# Fitting a Minibinder to a Putative Pre-16S rRNA Nuclease

How do you grip a surface that is part grease, part charge and part bare backbone? This site on a putative pre-16S rRNA nuclease, from the bacterial candidate phyla, combines strands and helices whose hydrophobic side chains lie among charged and polar ones. A binder has to cover the former without leaving the latter short of partners.

Here is the target: MRILGIDLGKKRIGIALGDTENKLVVGLPTLINDHAIIAELEAIISREQIKKLIIGLPRTMSGQVGKQASYTRKWGDMAMRNLQIDIEYVDERLSSKMARDSLAALGKALKKEDIDQAAAVFILQGYFDSLKN

And here is our starting minibinder, 83 residues long: MIKKYLIRAENGREVEIDVLRVGDWLLLAFDSKDEEGPPVHFFPVPADITPEEFYEYVDMAVEVMRRNGVLKGFKLVELRRIA

Predicted starting complex, target first:
Amino acid sequence: MRILGIDLGKKRIGIALGDTENKLVVGLPTLINDHAIIAELEAIISREQIKKLIIGLPRTMSGQVGKQASYTRKWGDMAMRNLQIDIEYVDERLSSKMARDSLAALGKALKKEDIDQAAAVFILQGYFDSLKN
Amino acid sequence: MIKKYLIRAENGREVEIDVLRVGDWLLLAFDSKDEEGPPVHFFPVPADITPEEFYEYVDMAVEVMRRNGVLKGFKLVELRRIA
């Protein structure tokens, strides 16, 4: 079964493809979160035969369900209705920070789109690790 | 210390891969250099992966990238460490 990991932001959406049979995770080009986002996601879902979206649900270190979590749920509900696809939210903490910190050692000038993609990769990898039990 | 690999296609095109350790896995960073847009793509592999499994995972990742408009026409024929 193929799945799509999503690091949701207001301007950009980081994405990664996952395959549950071989536990492959591959980062894909980051998308612009604009009026065409549903059409772009439809194209990926059809091309890769995606069955489920895995969306990172941010929370603060204080445990508050903040404005970003509310936005994520609203976006996810809209996406589920328009794409007619199963959605699962996963608890993520500081995925963008972890992505930035982990990638700093590469010695490359990484763009924000690269960080967003890596965050989606970490979301999916964490999801697969949670399934081992 | 970051390891570097090179992948080569049937048509002779080469792409660098940086590998860094992240906990129990290795994060591969593909640098396509000759494409517009984001030049770097990431995928993790288990840190204890065998050389044969590593080739197979990279080959699968390249195919996914190809389907999604990255590494167009890249048919993997060689994977070797360069640093």

Every structure here is predicted, and every verdict on binding is computed rather than measured. We compare each mutant with the template, meaning the best design so far.

## 1. F42D+F43Y

We begin on the binder's fourth strand. Phe42 pairs its backbone with target Gly27 and nestles among target Leu103, Asp114, Gln117 and Ala118, while Phe43 leans on target Val26.

This mutant underperforms badly in silico, with no reliable bound arrangement to inspect. A carboxylate among hydrophobic groups, close to target Asp114, is a plausible culprit, but we cannot separate the two mutations.

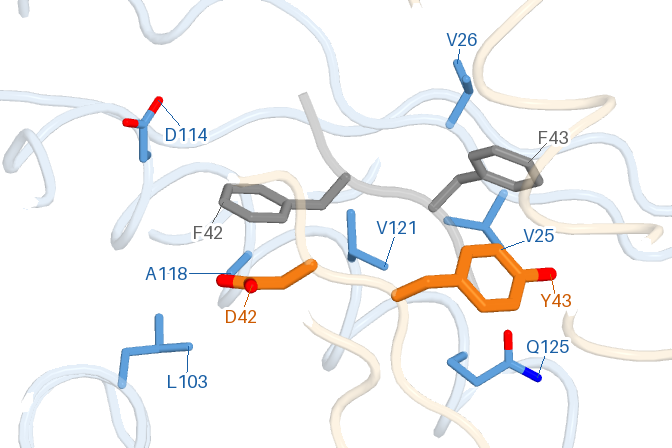
F42D+F43Y, with old side chains in gray, new ones in orange, and target residues including Val26, Leu103 and Asp114 in blue. In every panel, a dashed line is a polar contact in that particular model; the text counts only contacts that most of the models share.

## 2. D31T+F43A

Asp31, on the binder's third strand, forms a salt bridge with target Lys108, and Phe43 rests on target Val26.

In silico, the pair outperforms the template by a wide margin, and we keep both mutations. Thr31 only grazes target Lys108, as Ala43 does target Val25 and Val26. Binder Tyr57 gains contact with target Leu24, while binder Ile2 leaves target Leu106. Perhaps removing the ring lets the surfaces settle together; the contacts alone do not explain so large a gain.

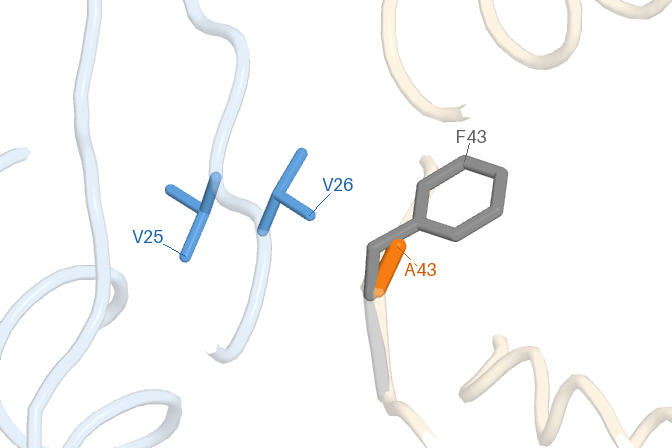
F43A beside target Val25 and Val26.

## 3. F42Q+N68A

Now we change Phe42, in its pocket between target helices, together with Asn68 on the binder's helix, which touches target Leu28 and hydrogen-bonds to target Arg47 and Glu48.

The result underperforms heavily. Gln42 preserves the backbone pairing and adds hydrogen bonds, but loses the packing against target Leu103 and Asp114. Ala68 gives up both polar links. Either loss could be responsible.

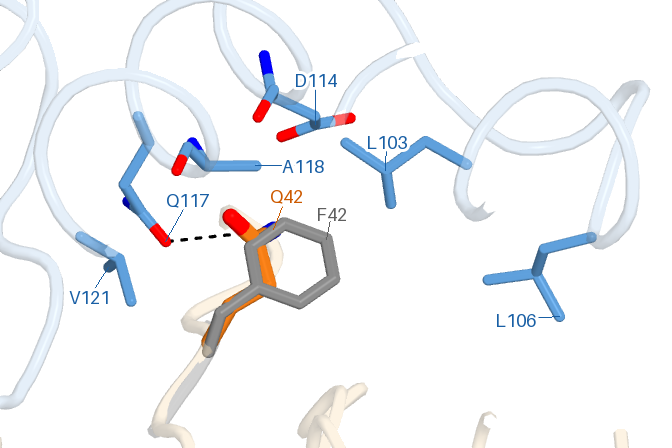
F42Q among target residues including Leu103, Gln117 and Ala118.

## 4. F42Y

What if we just add a hydroxyl to the binder ring that lies against target Leu103 and Ala118?

Tyrosine underperforms in silico. It keeps the same partners, although binder Met60 loses target Asn22. The pocket contacts offer no explanation, but the hydroxyl may be awkward to accommodate or costly to take out of water.

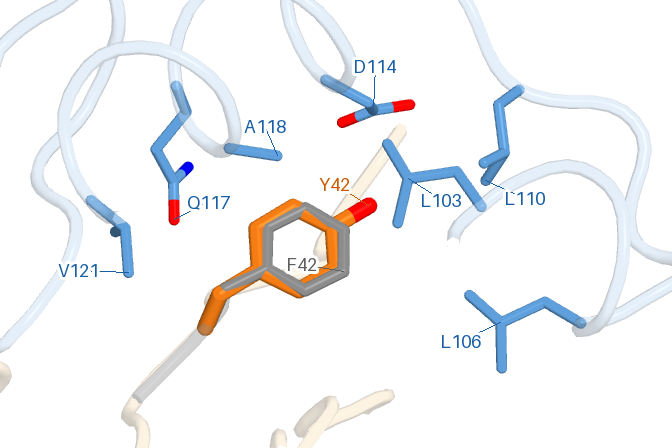
F42Y with surrounding target residues, including Leu103, Asp114 and Ala118.

## 5. F42W

Next we offer the same pocket an indole in place of binder Phe42.

This mutant also underperforms. Trp42 reaches target Leu106 and Leu110 and hydrogen-bonds to the backbone of target Asp114. Binder His41 gains a bond to target Gly27, while Met60 again loses target Asn22. The bigger ring may nudge the binder out of its preferred seat.

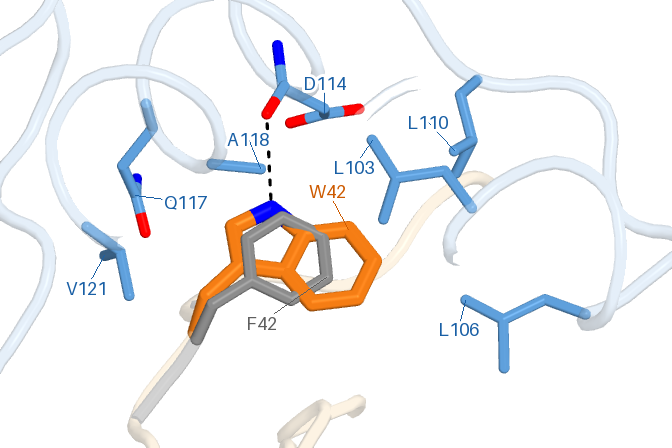
F42W near target Leu103, Leu106, Leu110 and Asp114.

## 6. H41N+F42Y

Binder His41 lies against target Leu28 and Gln117. We make it asparagine and again put tyrosine in the Phe42 pocket.

The combination comes out about level, so the template stays. Asn41 hydrogen-bonds to the backbone of target Gly27, Tyr42 loses target Ala118, and binder Pro38 and Pro39 meet target Lys111 and Leu106, respectively. Since F42Y alone underperforms, H41N appears to compensate.

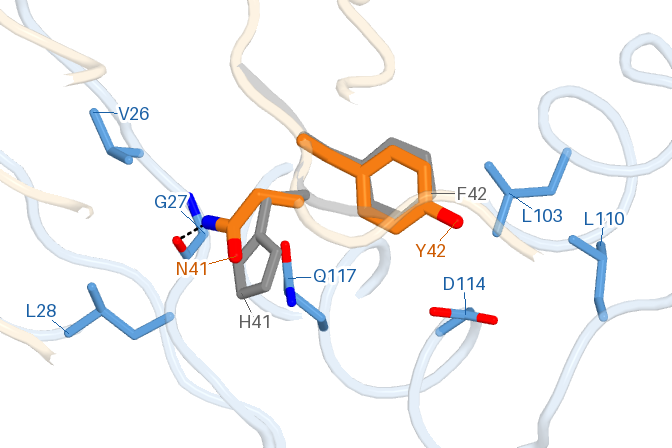
H41N+F42Y near target Gly27, Leu28, Leu103 and Gln117.

## 7. P39S+H41N

Binder Pro39 has no consistent target contact. We replace it along with His41, the neighbor of target Leu28 and Gln117.

This mutant outperforms in silico and becomes the template. Ser39 finds no steady partner either, while Asn41 again bonds to the backbone of target Gly27. Together with the previous mutant, this points toward the compact amide, though serine may contribute.

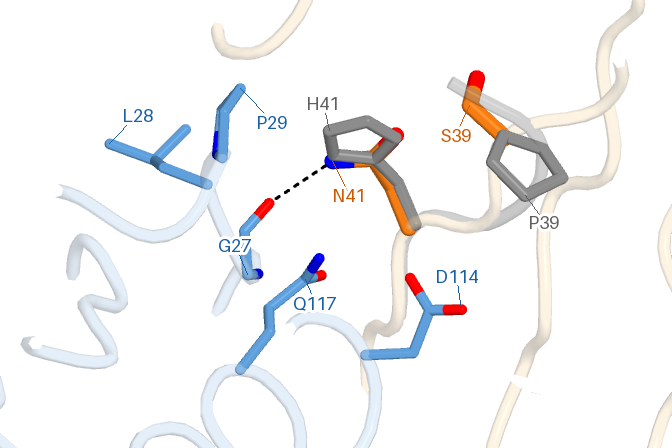
P39S+H41N beside target Gly27, Leu28, Pro29 and Gln117.

## 8. A43S+M65E

Binder Ala43 brushes target Val25, and Met65, on the binder's helix, covers target Val26.

Making both polar yields a mutant that underperforms. Ser43 bonds to the backbone of target Val25 and Glu65 still meets Val26, but binder Asn41 loses its bond to target Gly27. Placing a charge against valine is one likely cost.

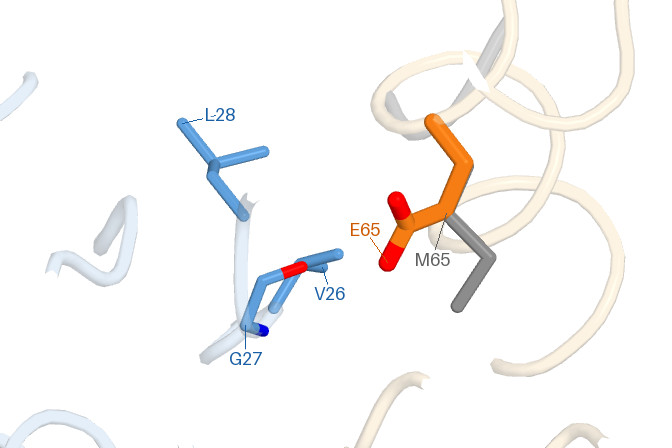
M65E facing target Val26, Gly27 and Leu28.

## 9. D34N+V40T

Asp34 sits in a binder loop without a regular partner, while Val40 uses its backbone to bond to target Gln117.

We get roughly a tie and keep neither mutation. Asn34 remains unengaged and Thr40 makes the same bond, which makes sense for an interaction supplied by the main chain.

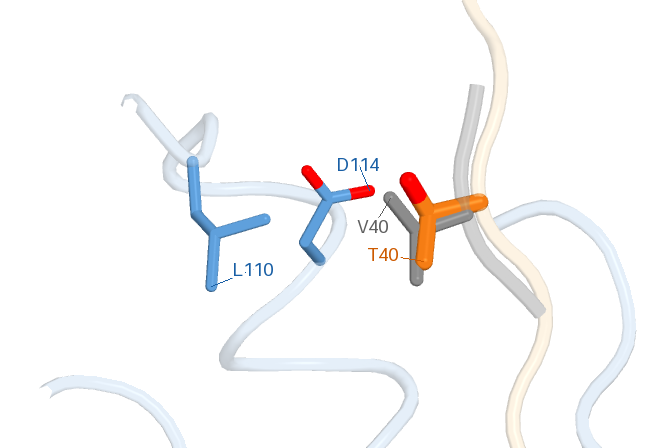
V40T near target Leu110 and Asp114.

## 10. Y57A

On the binder's helix, Tyr57 rests on target Leu24 and hydrogen-bonds to the backbone of target Val25.

Cutting it back makes little difference in silico, and the template stands. Ala57 scarcely reaches Leu24, while binder Ile2 and Leu20 pick up target Leu106 and Ser102, respectively. Either those contacts compensate or the ring contributes little.

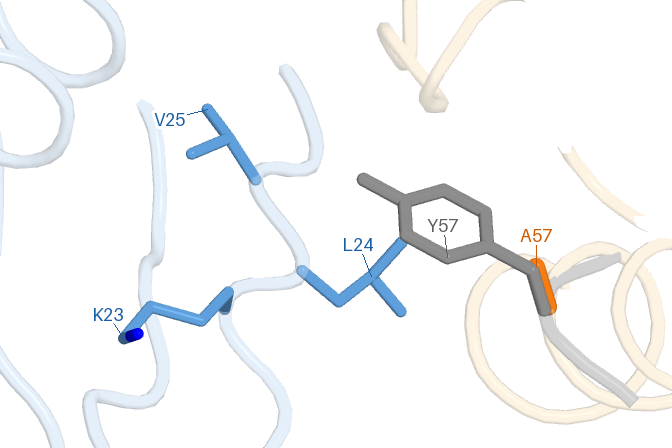
Y57A alongside target Lys23, Leu24 and Val25.

## 11. N41V+N68F

Two binder amides now turn hydrophobic: Asn41, bonded to target Gly27, and Asn68, bonded to target Arg47 and Glu48.

The mutant underperforms the template. Val41 sits against Gly27, and Phe68 spreads over target Leu28, Ile44, Arg47 and Glu48, but those hydrogen bonds disappear. Added packing apparently fails to repay the lost polar partnerships, though we cannot say which position matters more.

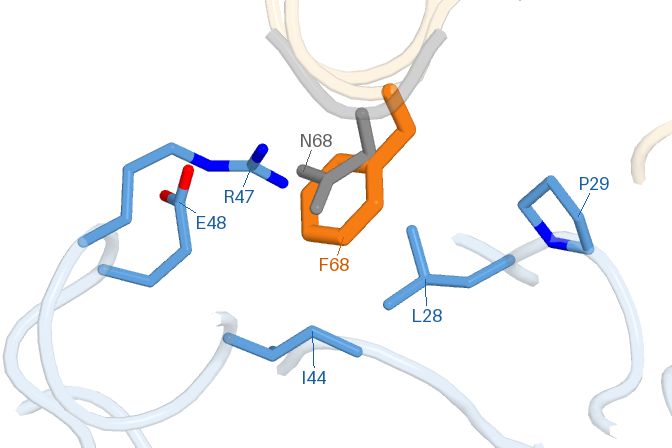
N68F among target Leu28, Pro29, Ile44, Arg47 and Glu48.

## 12. T31D+A61V

Binder Thr31, now hydrogen-bonded to target Lys108, returns to aspartate. We also enlarge Ala61, which skims target Leu24 and Val26.

Performance is essentially unchanged, and neither mutation stays. Asp31 has no stable contact, while Val61 meets target Val26. This hints that F43A drives the gain in mutant 2, unless valine is masking a loss here.

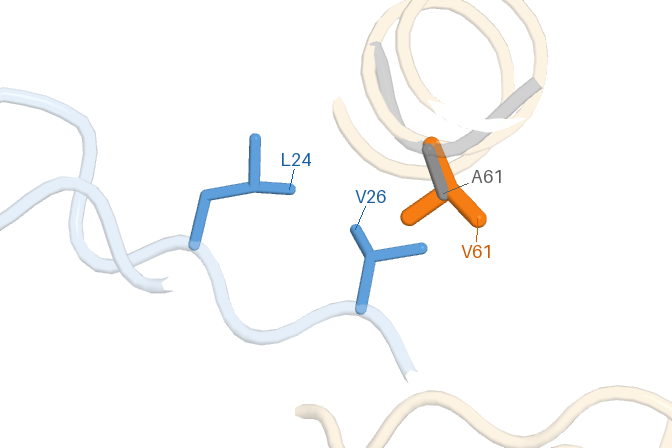
A61V opposite target Leu24 and Val26.

## 13. V64I

Val64, on the binder's helix, touches target Leu17 and Val26. We add one carbon.

Isoleucine roughly matches the template and is set aside. It also reaches target Leu24, but binder Met60 loses that same residue, so we may simply be trading contacts.

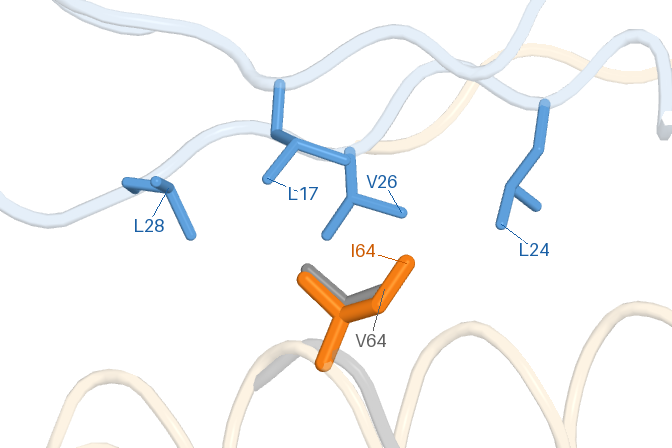
V64I with target Leu17, Leu24, Val26 and Leu28.

## 14. P44L

Back on the binder's fourth strand, Pro44 sits against target Val25, Val121 and Gln125.

Leucine outperforms it in silico, and we carry it forward. Leu44 keeps those neighbors and adds a backbone-to-backbone hydrogen bond with Val25. Proline has no amide hydrogen to donate, so extended strand pairing is a likely reason. Contacts also shift elsewhere, with binder Trp25 gaining target Lys23 and binder Val22 losing target Phe122.

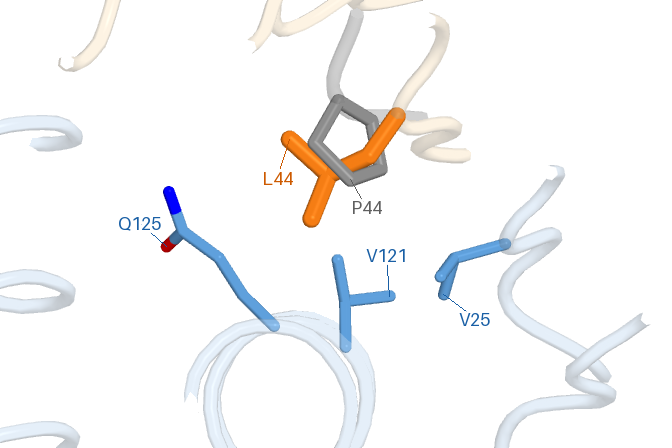
P44L beside target Val25, Val121 and Gln125.

## 15. A61W

Binder Ala61 still makes only glancing contact with target Leu24 and Val26. Suppose we give it the largest side chain.

The outcome is about even, so alanine stays. Trp61 covers target Val26 while binder Met65 loses it, which looks like another exchange.

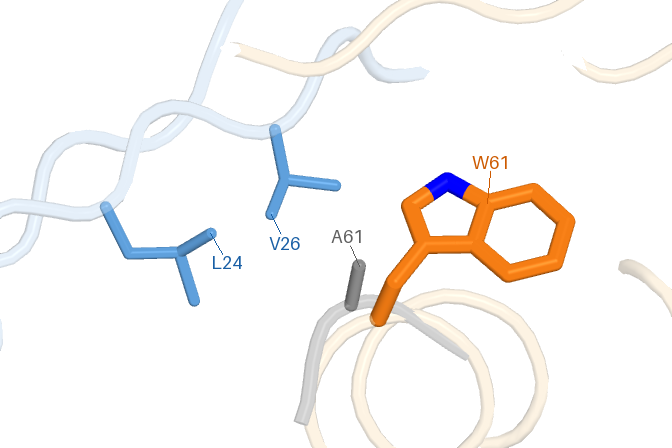
A61W next to target Leu24 and Val26.

## 16. P38N

Pro38, in a binder loop, lightly touches target Lys111.

Asparagine performs much the same in silico and is not retained. Its backbone bonds to Lys111, but at a presumably exposed loop, water may serve just as well.

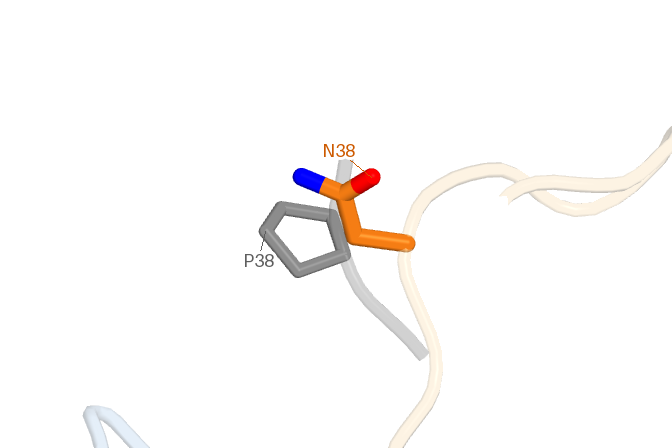
P38N, with no target residue near enough to be drawn.

## 17. T31N

Binder Thr31 hydrogen-bonds to target Lys108, and we swap it for asparagine.

The mutant is on a par with the template, which we keep. Asn31 preserves the bond, so either polar group seems adequate. Binder Lys4 no longer sits near the like charge of target Lys108, with no evident benefit.

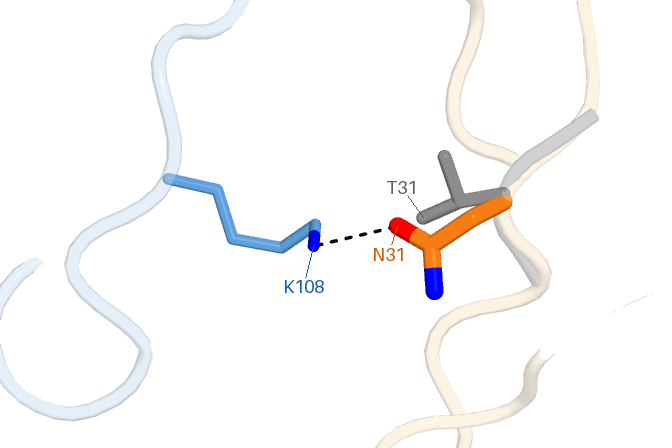
T31N beside target Lys108.

## What this target wants from a binder

The best design is mutant 14, which carries D31T+P39S+H41N+F43A+P44L. It far outperforms the start in silico, and its interface is predicted with confidence.

Its sequence is: MIKKYLIRAENGREVEIDVLRVGDWLLLAFTSKDEEGPSVNFALVPADITPEEFYEYVDMAVEVMRRNGVLKGFKLVELRRIA

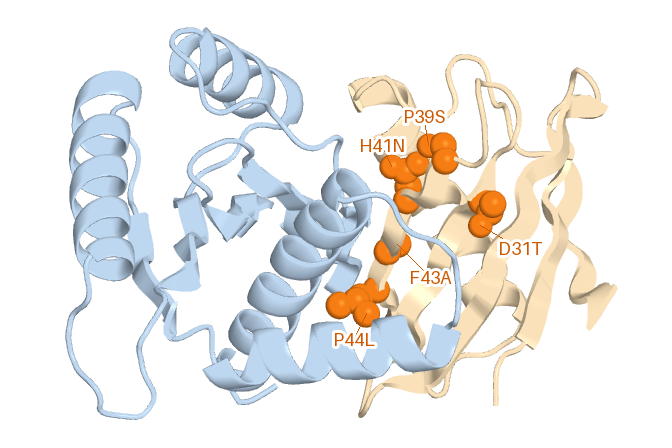
The final complex, with the target in pale blue, the binder in pale orange, and side chains that differ from the start as orange spheres.

The predictions favor a binder strand that pairs with target Val25 and Gly27. Along it, they prefer a compact amide at 41, phenylalanine at 42, a small residue such as alanine at 43, and leucine at 44, offering both packing and a backbone amide hydrogen. The preferences at 42 and 44 rest on single mutations; the others are inferred from pairs.

On the binder's helix, the favored arrangement keeps hydrophobic Val64 and Met65 over target Val26, with Asn68 bonding to target Arg47 and Glu48. Binder positions 31, 34, 38, 40, 57 and 61 appear tolerant of the changes tried.

For predicted binding, avoid making position 42 polar or larger, and be wary of charge at 65 or hydrophobic replacements at 41 and 68. The predictions favor a snugly filled pocket and satisfied hydrogen bonds along the strand over extra contact for its own sake.